Mutations in a minibinder against SsrA-binding protein

The starting design is a 71-residue helical minibinder that rests its first and third helices against SsrA-binding protein from a PVC group bacterium. All structures and binding outcomes here are computed predictions, and none comes from an experiment.

Target sequence: MADILNNSKARRDYHILDTFEAGIVLHGTEVKALRAGRGQLSDSFARVENEEVWLYNTHIDEYTFGNIQNHQPKAPRKLLLHKSEIRKLFDLASVKGNAIVPLSFYWKNGKVKVSLGVGKGKVEFDKREDIKKRDSDREIKRATMHHAKGK

Starting design: SSAEEYDRWERLSDQVYALVLKAKDEEEFMRLFAEWLARQSPEDRAVFAKYGVAYIAFLRLLFKEYPGLNQ

Helix 1 runs from target E52 and the L80–K83 stretch to the strand residues K111 and K113. Helix 3 lies against target R35, W107 and the N109–G110 loop. Mutated residues always belong to the binder.

1. Q15E places a negative charge on helix 1, where Q15 has no lasting contact with the target. The variant ranks about level with the starting design and is not kept. E15 finds no partner either, which probably explains the indifference.

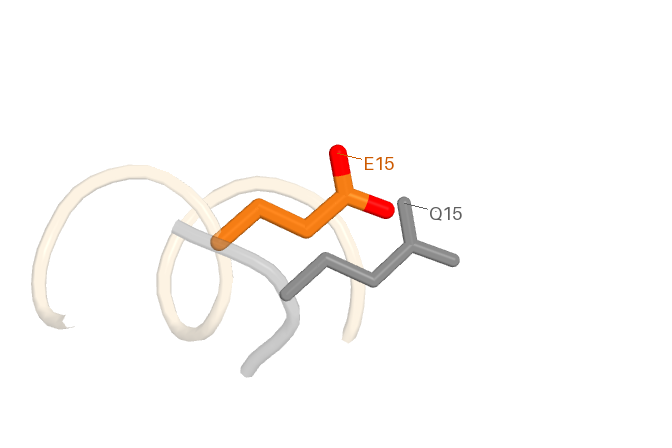
Q15E, with no target residue near enough to draw; close-ups show old side chains in gray, new ones in orange and target residues in blue. Each close-up shows one of several predicted models, with close polar atoms joined by dashes; the text follows the consensus of the predictions, so the two can differ.

2. Y66N replaces a loop tyrosine that makes no persistent contact with the target. Predicted binding is much stronger, and this becomes the best design so far. N66 also stays clear of the target, so the contacts do not explain the gain.

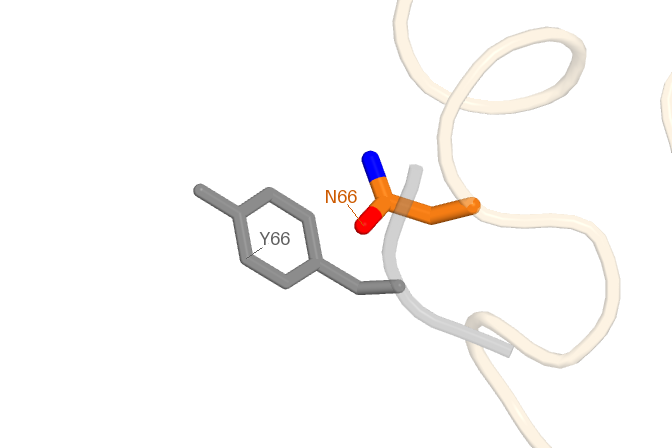
Y66N, with no target residue within drawing range.

3. Y55W enlarges a helix 3 aromatic that hydrogen-bonds to the backbone of target N109 and lies against G110 and K111. The ranking hardly moves, and Y55 stays. W55 keeps the packing and bonds to the G110 backbone instead. Binder Y17 gains contact with target G110 as F58 loses it, and binder L61 reaches target K32. Either ring seems able to serve this loop.

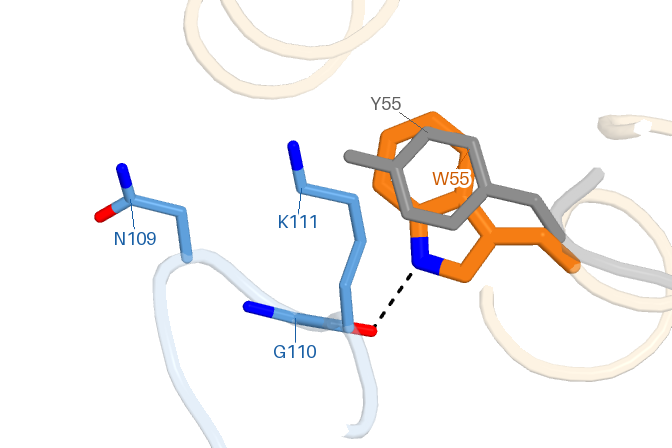
Y55W beside target N109, G110 and K111.

4. E65A removes the helix 3 carboxylate that forms a salt bridge with target R35. The variant is predicted to bind worse and is dropped. A65 only grazes the arginine, so the lost charge pair is the likely cost.

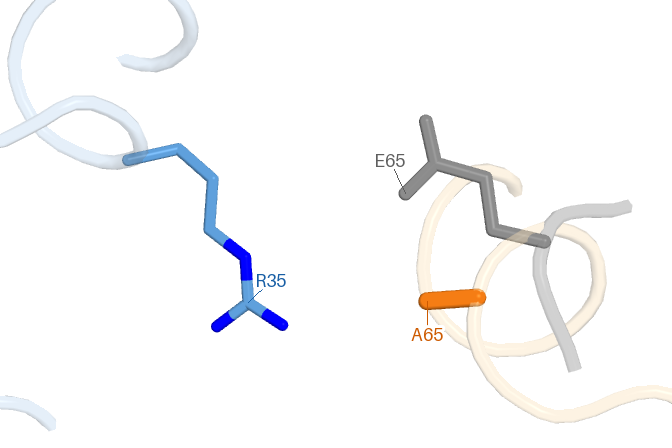
E65A beside target R35.

5. Y6N changes a helix 1 tyrosine that packs against target G23, L80, L81 and H82 and hydrogen-bonds to K113 and the G23 backbone. The variant ranks far lower and is set aside. No reliable binding pose emerges. Asparagine is probably too short and polar to cover the leucines while reaching both hydrogen-bond partners.

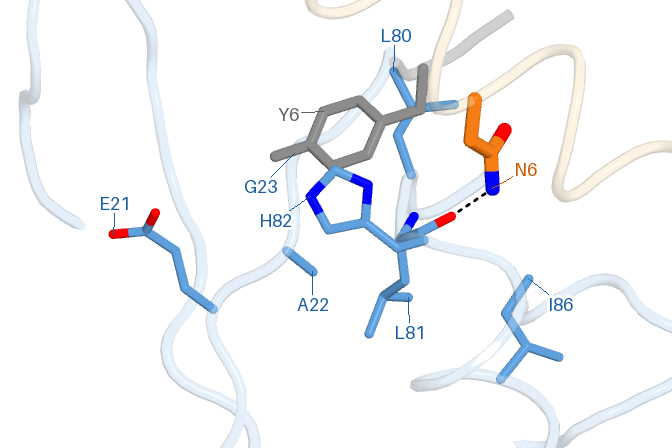
Y6N among target G23, L80, L81 and H82.

6. S2Y, Y6L, L61D and E65D come together. S2 hydrogen-bonds to target E52, Y6 occupies the site by L80 and L81, and L61 and E65 both meet R35. Predicted binding is much weaker, and none of the four is kept. The binder's placement becomes uncertain. Losing Y6 is a plausible cause, but the mutations cannot be separated.

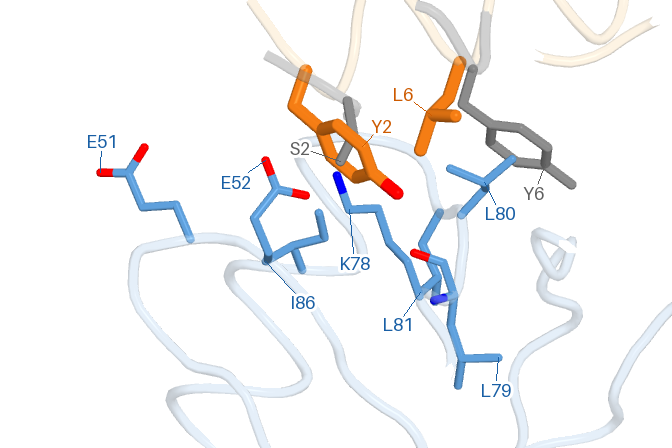
Y6L and S2Y laid onto the earlier design's pose, near target E52, K78, L80 and L81.

7. This variant combines S2R, A3Y, Y51L and E65G. In the best design so far, these positions meet target E52, K83, L80 and R35, respectively. It ranks far worse and is discarded, with no dependable pose. Glycine cannot form the salt bridge and tends to destabilize helices, while larger residues at 2 and 3 may crowd the target; any of these could contribute.

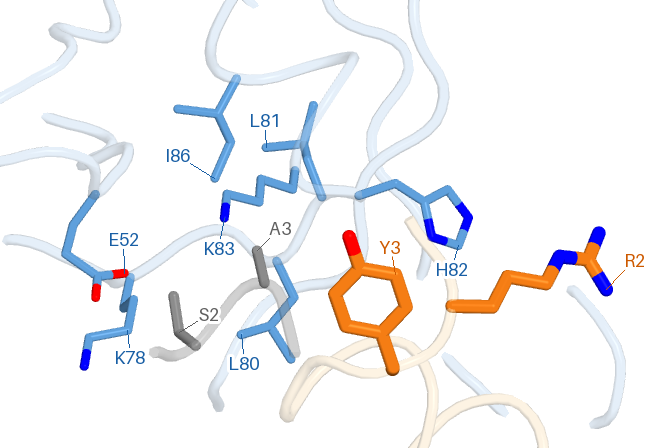
A3Y and S2R laid onto the earlier design's pose, near target E52, H82 and K83.

8. L61S puts a small polar residue in place of a helix 3 leucine that rests on target R35. Predicted binding is essentially unchanged, and L61 remains. S61 brushes target K32 and R35, binder Y17 picks up target G110, and binder W9 loses target K111. The leucine's packing appears to add little.

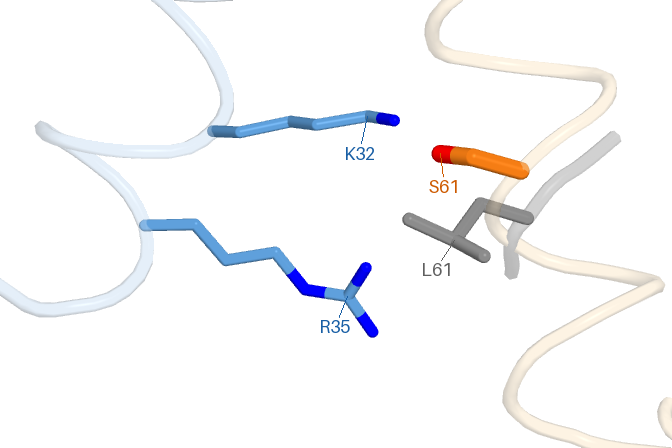
L61S beside target K32 and R35.

9. F58N exchanges a helix 3 ring that lies against target V31, R35, W107 and G110 for a small amide. The variant ranks far higher and becomes the best design so far. N58 still packs against V31 and W107, and adds hydrogen bonds to R35 and the G110 backbone; binder L61 also reaches target K32. The amide likely satisfies polar groups that phenylalanine could only cover.

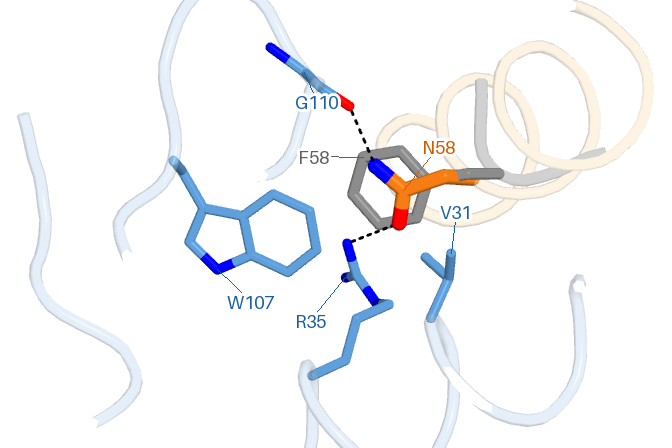
F58N among target V31, R35, W107 and G110.

10. D7S, D14H, A54H and L62Y are made together. D7 hydrogen-bonds to target H82 and D14 pairs with K111, while A54 lightly touches L26, H27, G28 and V31, and L62 skims R35. The combination is expected to hurt binding greatly and is not retained. It yields no trustworthy pose. Removing two acids from a basic surface may be responsible, as may the added bulk.

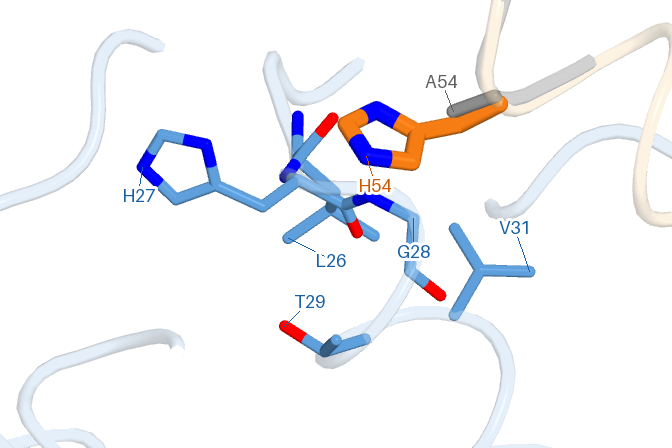
A54H laid onto the earlier design's pose, near target L26, H27, G28 and V31.

11. A3S, Y6F, Y17M and A54R alter residues that meet target K83, the L80–H82 stretch, N109 and the L26–V31 region, respectively. The variant ranks far lower and is dropped. Its position on the target is unresolved. Phenylalanine lacks the tyrosine's hydrogen-bonding hydroxyl and arginine may be too large at 54, but neither effect is isolated.

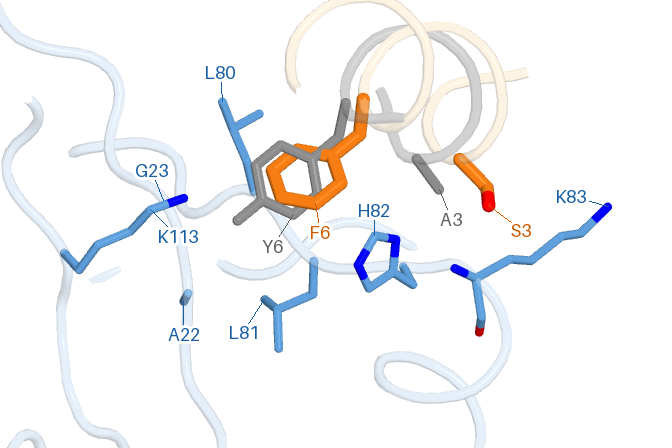
Y6F and A3S laid onto the earlier design's pose, near target G23, L80, L81, K83 and K113.

12. Y6T substitutes a short, branched side chain for the tyrosine spanning target G23, L80–H82 and K113. Predicted binding is much weaker, so Y6 stays. T6 touches only L80 and L81. Binder S2 switches from target E52 to K78, and binder W9 loses target K111. Threonine's hydroxyl apparently sits too near the helix to replace the tyrosine's.

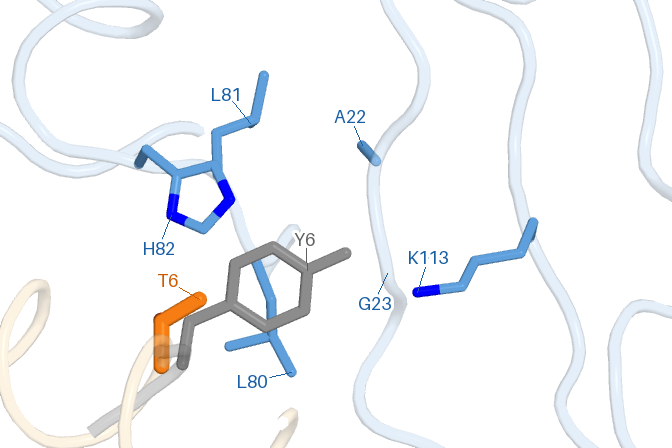
Y6T among target G23, L80, L81, H82 and K113.

13. Q15E returns alongside V53P, A54V and A57E. Of the original residues, only A54 meets the target, lightly, at L26, H27, G28 and V31. The variant ranks better, and all four mutations enter the best design so far. V54 packs against H27, G28 and V31, while the other three make no lasting contact. A snugger fit at 54 is the likeliest reason, although A54V is not tested alone.

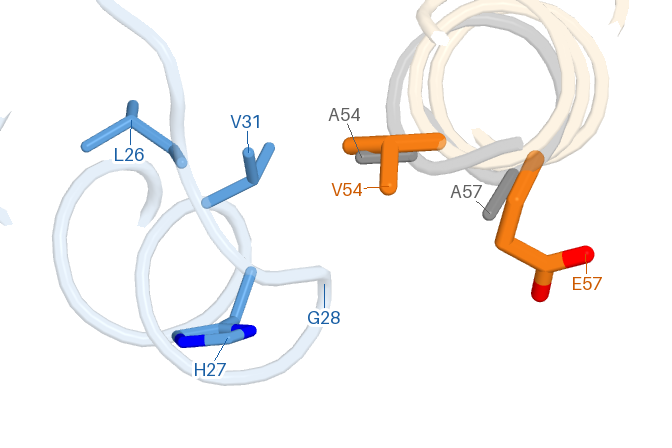
A54V and A57E near target L26, H27, G28 and V31.

14. Y6R puts a long, positive side chain where the tyrosine covers target L80–H82 and bonds to G23 and K113. It is predicted to bind far worse and is not adopted. R6 lies against L80 and L81 and bonds to the L81 backbone, but the other tyrosine contacts disappear, and binder Y51 loses target L80. Length alone does not seem to replace the ring and its hydroxyl.

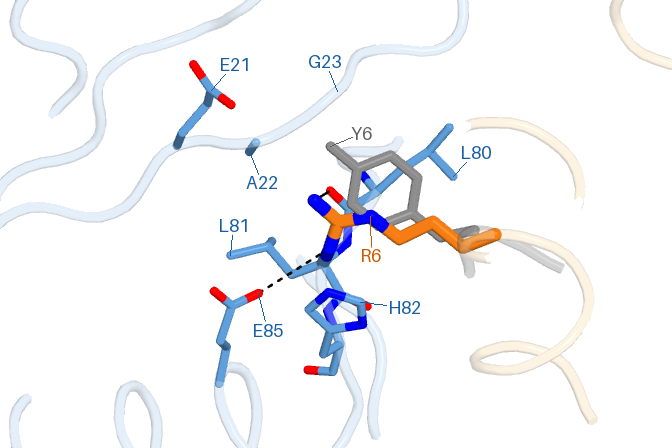
Y6R among target E21, G23, L80, L81 and H82.

15. D14E, Y17K, N58L and E65D change the salt bridges to target K111 and R35, the packing on N109, and the hydrogen bonds to R35 and G110. The result ranks far worse and is discarded. No convincing pose is found. Leucine cannot make the amide's hydrogen bonds, and K17 adds positive charge near a basic surface, though the blame cannot be apportioned.

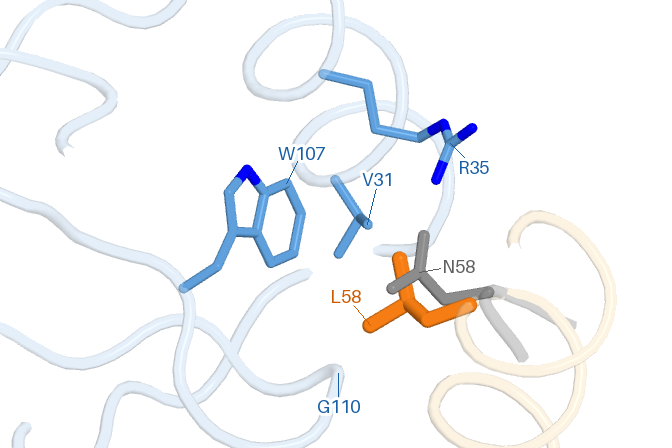
N58L laid onto the earlier design's pose, among target V31, R35, W107 and G110.

16. L61A trims the leucine resting on target R35 to a methyl group. The variant ranks about the same, and L61 is retained. A61 makes only slight contact with R35. Together with L61S, this suggests that the position needs little bulk.

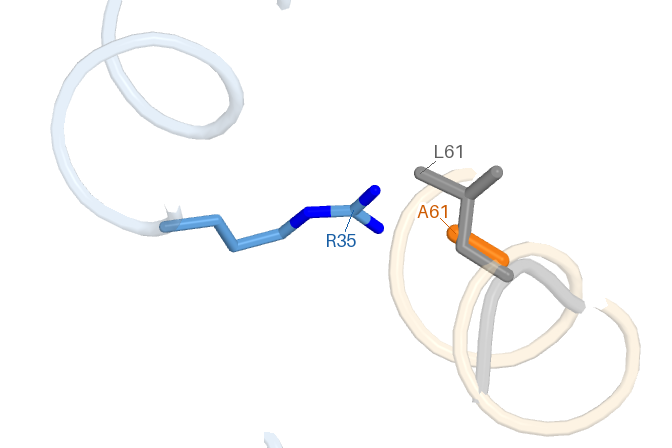
L61A beside target R35.

17. Y6V places a small hydrophobic residue at the tyrosine's site among target G23, L80–H82 and K113. Predicted binding is weaker, and the mutation is not kept. V6 contacts just L80 and L81, and binder S2 loses its bond to target E52. Covering the leucines appears to be only part of the tyrosine's role.

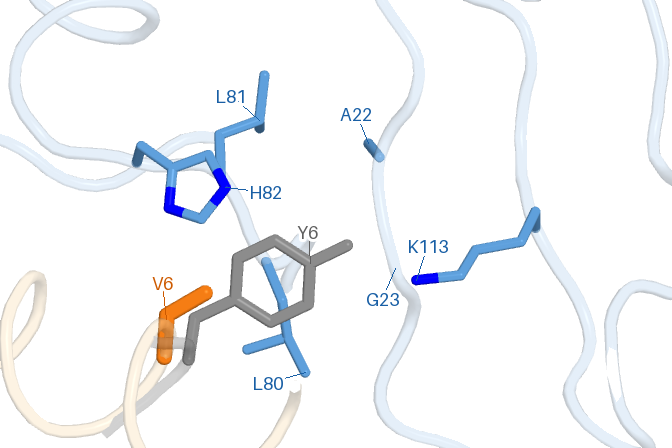
Y6V among target G23, L80, L81, H82 and K113.

The best design overall is variant 13, which carries Q15E, V53P, A54V, A57E, F58N and Y66N. It ranks far above the starting design, and its interface is predicted with confidence.

Final design: SSAEEYDRWERLSDEVYALVLKAKDEEEFMRLFAEWLARQSPEDRAVFAKYGPVYIENLRLLFKENPGLNQ

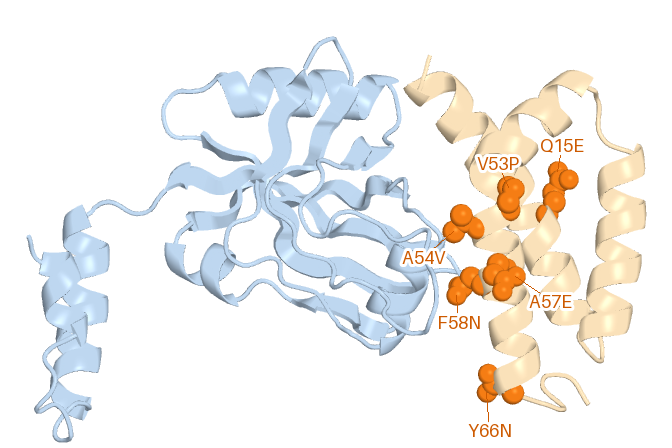
The final complex, with the target in pale blue, the binder in pale orange and side chains that differ from the start as orange spheres.

On helix 1, the predictions favor tyrosine at position 6, where it both covers target L80–H82 and bonds to G23 and K113. Asparagine, threonine, arginine and valine each rank lower there. The favored design also keeps D7 against target H82, and E10 and D14 against the target lysines, although these acids are never tested singly and E10 lies close to the like-charged target E21.

On helix 3, the predictions favor a small amide at 58 that bonds to target R35 and the G110 backbone, and glutamate at 65 to pair with R35. Position 55 accepts tyrosine or tryptophan, and 61 tolerates small side chains. Valine at 54 appears to suit the surface by target H27, G28 and V31, with support only from a combined variant. Away from the interface, asparagine is preferred to tyrosine at 66, for reasons the contacts do not show. The changes to avoid are replacing Y6, removing the charge at 65, restoring phenylalanine at 58, and altering several established contacts at once.